Reading changes in a minibinder against an Immunity protein 63 domain

The target is an Immunity protein 63 domain-containing protein from Micromonosporaceae: MKKSRQKPVVFETEVRQCFQFLVDDYGMPEPTYTEDLFPVVWYERPDLLVSVSWEQVPRDSAGIVVSADLLIPDRHCRADLPDLVEAAVFAPRHKVPWESYGAEVVRRTLEHNAMWLRRLMPLLLGPDREELVRKANDRPLDRAGNPKRRPPGIHWRYA

The starting binder has 65 residues: MVEQFRPALKSAIKKLKKNGYSTKSIYFRVELIVYRYMERNYGSADGVDEEELQELFEEILEEIQ

The site is a face of target strands and their flanking loops. Binder helix 1 lies along target T34, D36 and L37. Helix 2 crosses target F38, W42 and L49 and reaches the charged E44, E55, R78 and D80. All structures here are models, and all binding effects are predicted from them, not measured. Each mutant is compared with the template, the best design so far.

1. Can you tell whether Y21L+I33L damages the interface? Prediction: No, binding likely holds, and the template stays. In the loop after helix 1, Y21 hydrogen-bonds to target T32 and packs against target E44, while leucine only grazes E44. On helix 2, L33 keeps target F38 and W42 but loses L37. New contacts from binder N19 and R29 to target T32 may compensate.

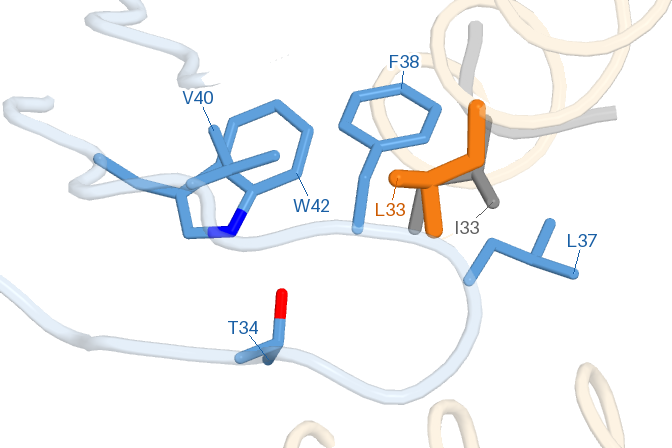
I33L near target L37, F38 and W42, with the old side chain gray, the new one orange and target residues blue. The close-ups each come from a single predicted structure, whose polar contacts are dashed; some don't hold up in repeat predictions, and the text doesn't count them.

2. Is there any binding benefit from S44Q? Prediction: No benefit, no harm, so it is not kept. Serine and glutamine at this binder loop position both just brush target R149, so the longer side chain adds no real contact.

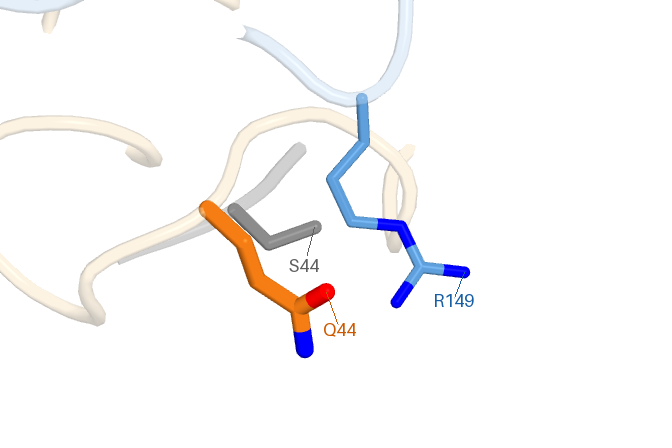
S44Q beside target R149.

3. True or false: with I33F, the binder no longer binds as well as the template. Prediction: True, it binds far less well, and the change is dropped. I33 nestles against target L37, F38 and W42, whereas the mutant cannot be placed reliably. A rigid aromatic ring is probably too bulky for a spot that accepts leucine.

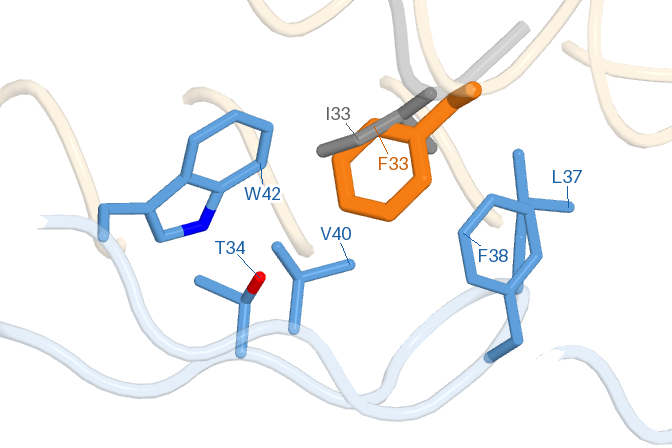
I33F among target L37, F38 and W42.

4. Does F28Y+R36Y damage the interface? Prediction: Yes, binding likely suffers greatly, and the pair is rejected. On helix 2, Y28 gains hydrogen bonds to target D69 and H76 but loses F28's contacts with target W156 and R78. Y36 hydrogen-bonds to target D80 but cannot reproduce R36's salt bridges to target E55 and D80. Losing that charge pairing is a plausible cause, though neither change is isolated.

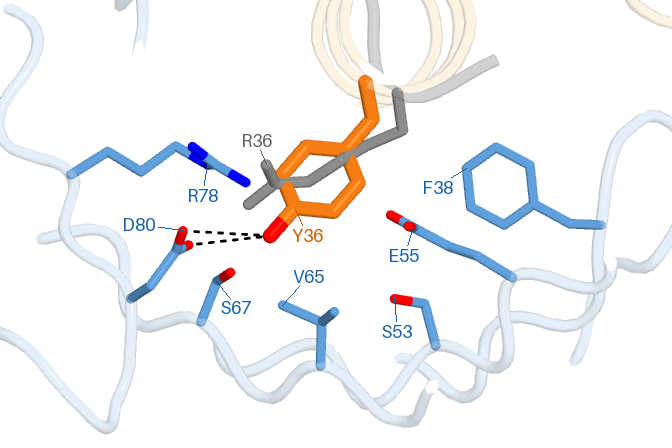
R36Y with target F38, E55, S67, R78 and D80.

5. Any binding benefit from L32K+I33R? Prediction: None. It is a severe liability and is discarded. L32 packs against target W42 and R78, next to I33's hydrophobic patch. The mutant has no trustworthy pose, perhaps because it pushes positive charges into a largely nonpolar area near target R78.

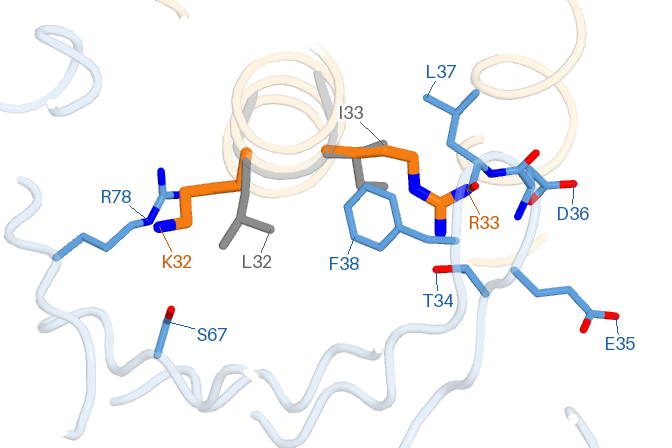
L32K+I33R laid onto the template's pose, with target L37, F38 and R78.

6. True or false: L16E+R29L leaves the binder weaker than the template. Prediction: True, far weaker, so the template stands. L16 on helix 1 rests on target T34, while R29 on helix 2 lies over target W42 and L49 and pairs with target E44. No dependable model emerges for the mutant. Burying an acid at position 16 may be costly, but the two effects cannot be separated.

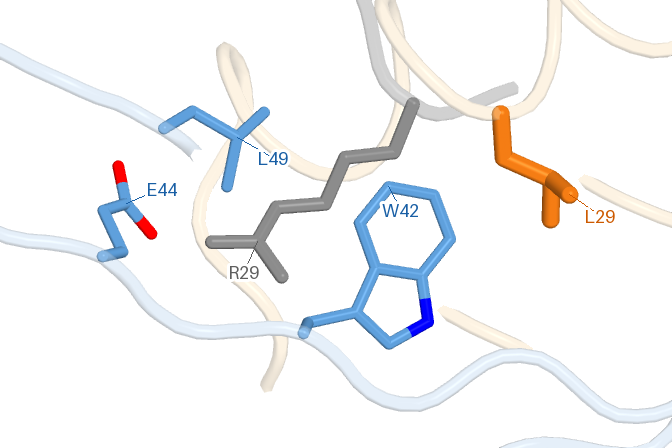
R29L beside target W42, E44 and L49.

7. Can you tell whether S11R+F28L damages the interface? Prediction: No, it likely benefits binding, and this mutant becomes the template. On helix 1, S11's hydrogen bond to target D36 becomes a salt bridge, a natural fit for an acidic partner. L28 keeps its contact with target H76 and the backbone hydrogen bond with target R78, but lets go of W156. Either change could supply the gain.

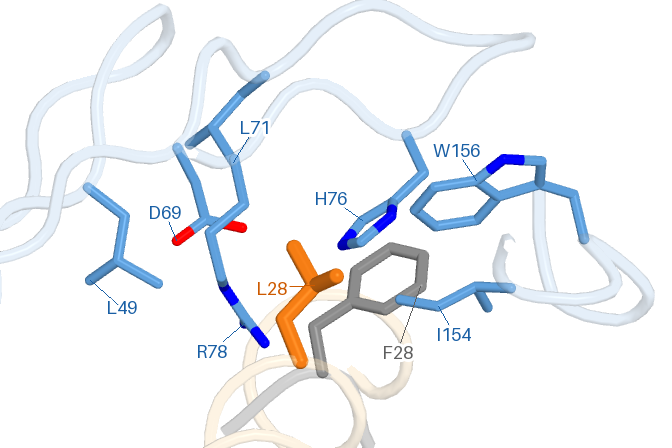
F28L with target L49, H76, R78 and W156.

8. Is there a binding benefit from A8P? Prediction: No benefit, no harm, and the template is unchanged. Proline packs against target D36 and L37 just as alanine does. It often disrupts helices, but may be tolerated this early in helix 1.

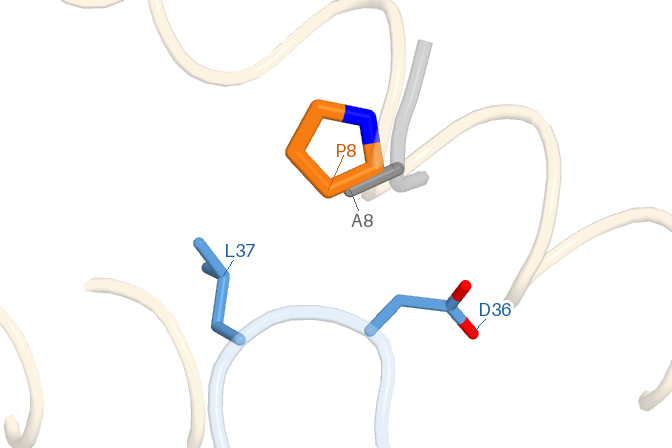
A8P beside target D36 and L37.

9. True or false: with A12V, binding falls below that of the template. Prediction: False, it binds better now, and the change is carried forward. A12 on helix 1 hardly reaches target D36, whereas valine packs against both target T34 and D36. Binder R11 also settles against that aspartate as binder A8 loses it. The small branched side chain probably fills a gap.

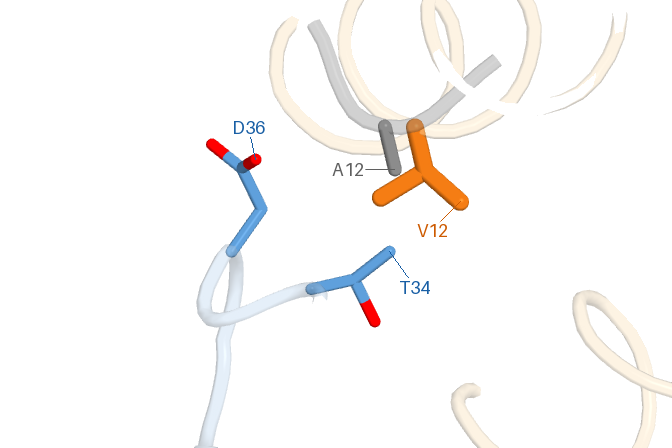
A12V against target T34 and D36.

10. Does A8P+R29A damage the interface? Prediction: No, binding likely improves, making this the new template. P8 keeps alanine's contact with target L37. A29 still touches target W42 but gives up target L49 and the salt bridge to target E44. Binder K15 and L16 now reach target T32, and L16 also meets W42, suggesting that removing the long arginine allows a closer fit. Since A8P alone looks neutral on an earlier template, R29A is the likelier contributor.

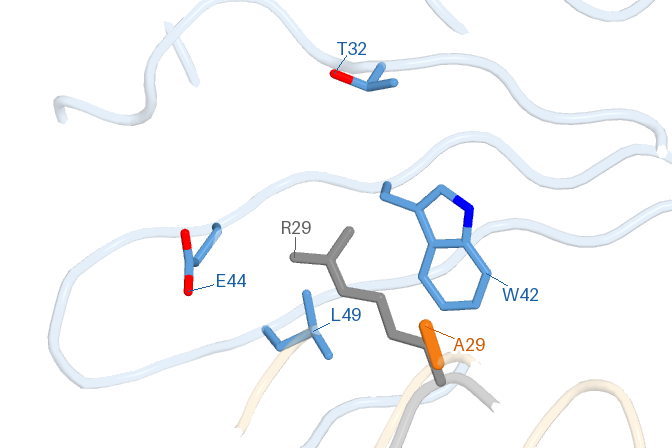
R29A with target T32, W42, E44 and L49.

11. Any binding benefit from I33L on this template? Prediction: Neither benefit nor harm, so I33 stays. Leucine again keeps target F38 and W42 while losing L37. An aliphatic side chain of the same size apparently covers enough of the patch.

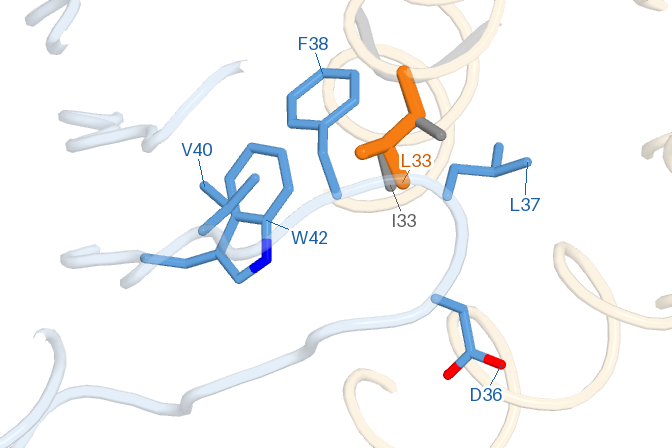
I33L near target L37, F38 and W42.

12. True or false: R11K+E50L weakens binding relative to the template. Prediction: False, it binds about as well, and is not adopted. K11 still lies against target D36 but loses the salt bridge. On helix 3, L50 touches target P152 where E50 touches target I154. Unless the effects cancel, that salt bridge is not essential.

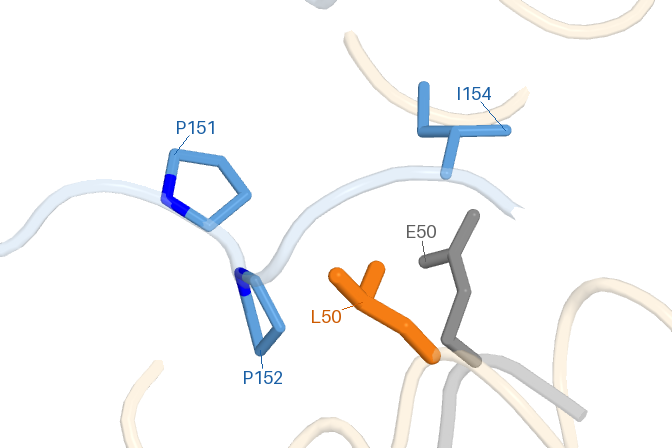
E50L beside target P151, P152 and I154.

13. Can you tell whether V12S+Y21E damages the interface? Prediction: Yes, binding likely suffers badly, and the pair is dropped. S12 trades valine's packing on target D36 for hydrogen bonds. Y21 by now hydrogen-bonds to target T32 and the W42 backbone and packs across target T32, W42, E44 and L49. Glutamate retains only the E44 contact, setting acid against acid. With leucine tolerated here earlier, repulsion is a reasonable suspect, although V12S may contribute.

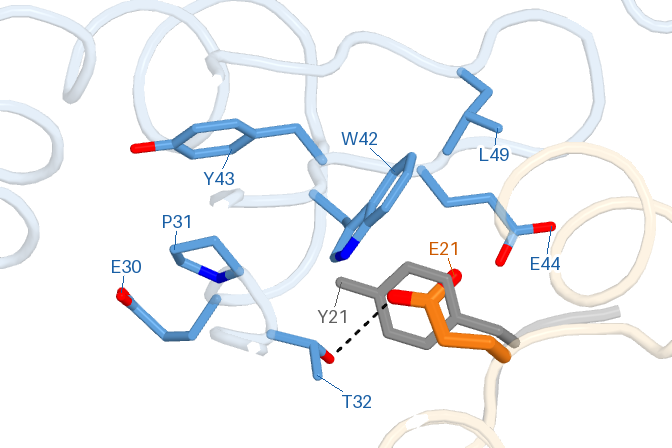
Y21E with target T32, W42, E44 and L49.

14. Is there any binding benefit from V12R+R40E? Prediction: None. It is a major liability and is rejected. V12 fits against target T34 and D36, while R40 on helix 2 pairs with target E55 and touches target V57. The mutant's placement is uncertain. Arginine may crowd position 12, and glutamate at 40 would be expected to repel target E55.

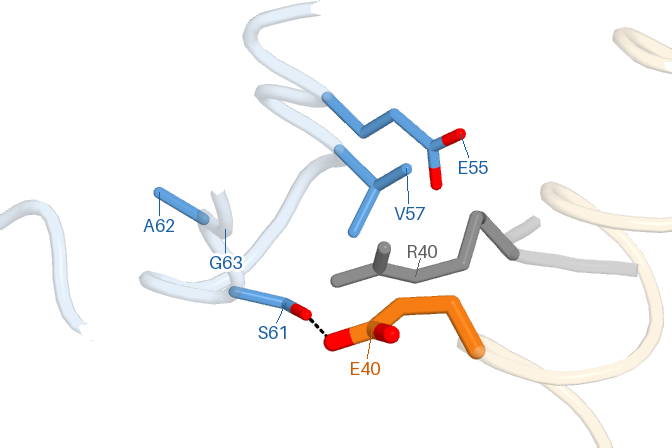
R40E near target E55, V57 and S61.

15. True or false: with Y27F+E50D, the binder falls behind the template. Prediction: False, it binds about equally well, and the template remains. On helix 2, F27 packs against target W156 as tyrosine does, so the hydroxyl seems dispensable. The shorter D50 touches target W156 instead of I154. Binder R40 also comes near the like-charged target R143, with no evident net cost.

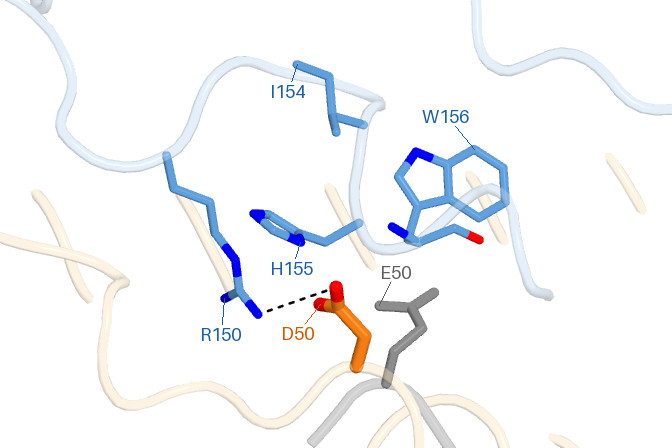
E50D with target I154, H155 and W156.

16. Does I33V+E58Q damage the interface? Prediction: No, binding likely holds, but the pair is not kept. Valine preserves the packing against target L37, F38 and W42. On helix 3, Q58 loses E58's salt bridge to target R157 and its contacts with target Y158, which suggests that these add little.

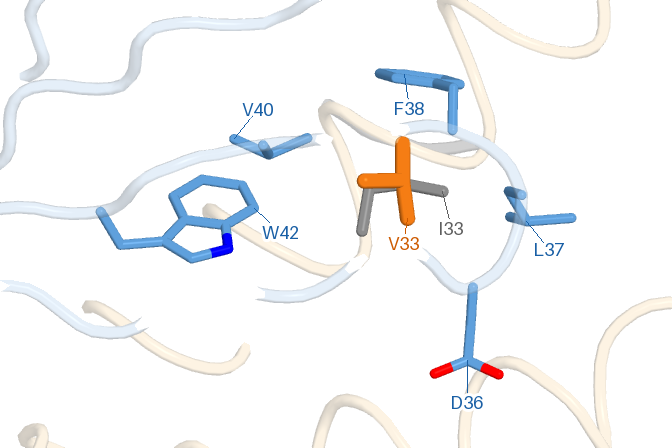
I33V among target L37, F38 and W42.

17. Any binding benefit from E39F? Prediction: No gain and no loss, so E39 stays. Neither side chain at this helix 2 position makes lasting contact with the target, leaving the ring without a steady partner.

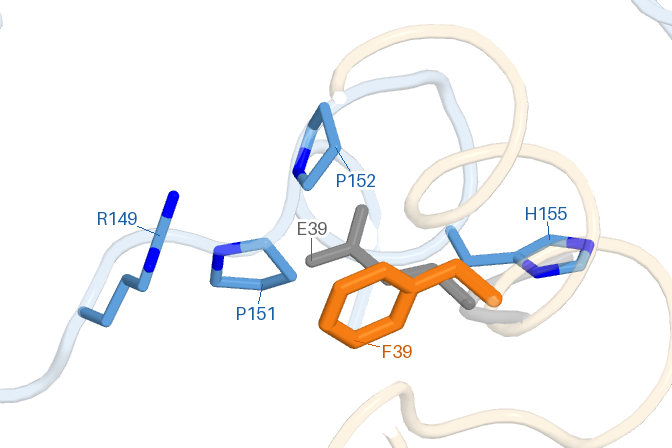
E39F with target R149, P151, P152 and H155.

18. True or false: V12K+R36V binds less well than the template. Prediction: True, it is weaker, and is set aside. K12 keeps valine's packing and adds hydrogen bonds to target T34 and the D36 backbone. V36 still touches target F38 and E55 but loses the salt bridges to target E55 and D80 and the hydrogen bond to target S67. Binder L32 also leaves target F38. The lost arginine is the likelier cause, though it is not tested alone.

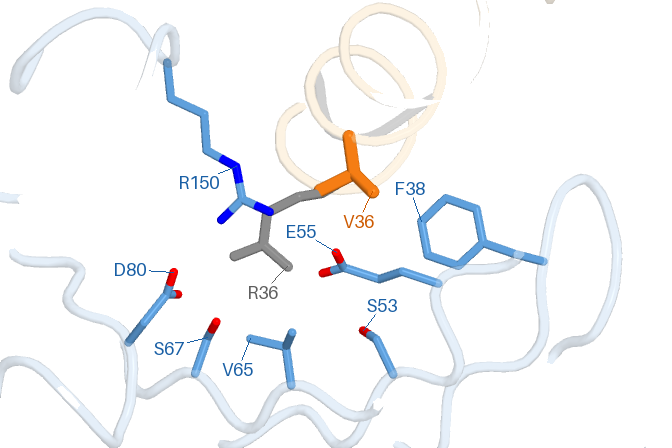
R36V with target F38, E55, S67 and D80.

19. Can you tell whether Y27F+Y35W damages the interface? Prediction: No, binding likely holds, and the template is retained. This time F27 loses steady contact with target W156. Also on helix 2, Y35 only skims target P151 and P152, and tryptophan finds no consistent partner. Both positions appear peripheral.

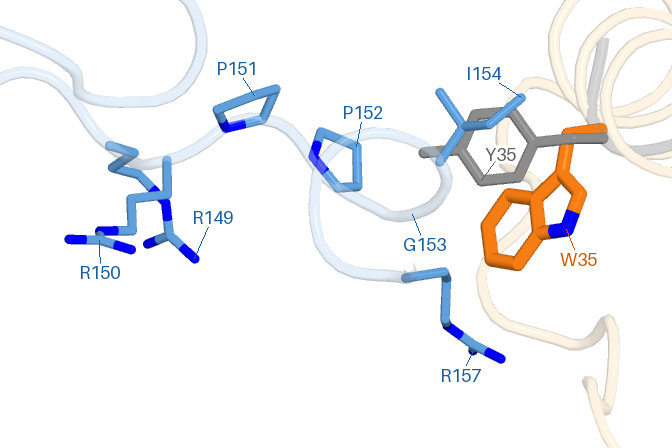
Y35W near target P151, P152 and I154.

The best design overall is mutant 10, carrying A8P+S11R+A12V+F28L+R29A. It has a confidently modelled interface and is predicted to bind far better than the start.

Its sequence is: MVEQFRPPLKRVIKKLKKNGYSTKSIYLAVELIVYRYMERNYGSADGVDEEELQELFEEILEEIQ

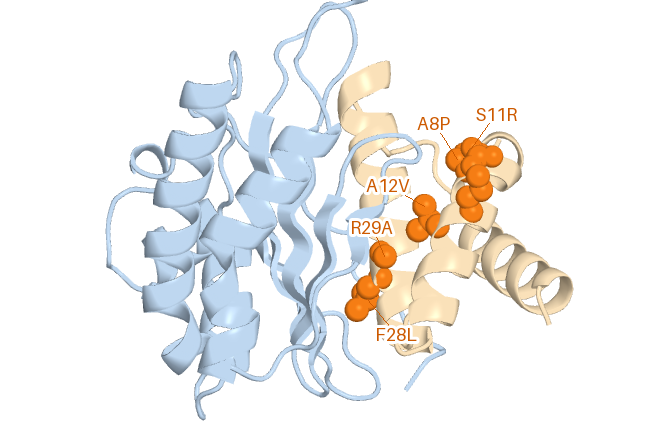
The final complex, with the target pale blue, the binder pale orange and side chains that differ from the start as orange spheres.

What does this target want from a binder? The predictions favor compact nonpolar side chains over its hydrophobic face: binder L32 and isoleucine, leucine or valine at 33 against target F38 and W42, with alanine at 29 and leucine at 16. Valine at 12 suits target T34 and D36, and is the only gain shown by a single change. R11 and L28 are favored as a pair. Binder Y21 covers target T32 and W42, although leucine passes on the starting template. The models also favor keeping binder R36, facing target E55 and D80, and R40, facing E55, though that evidence comes from paired changes. Binder positions 27, 35, 39, 44, 50 and 58 look permissive.

The predictions argue against phenylalanine at binder position 33 and, less directly, against positive charges at 32 and 33, acids at 16, 21 or 40, and serine or long basic side chains at 12.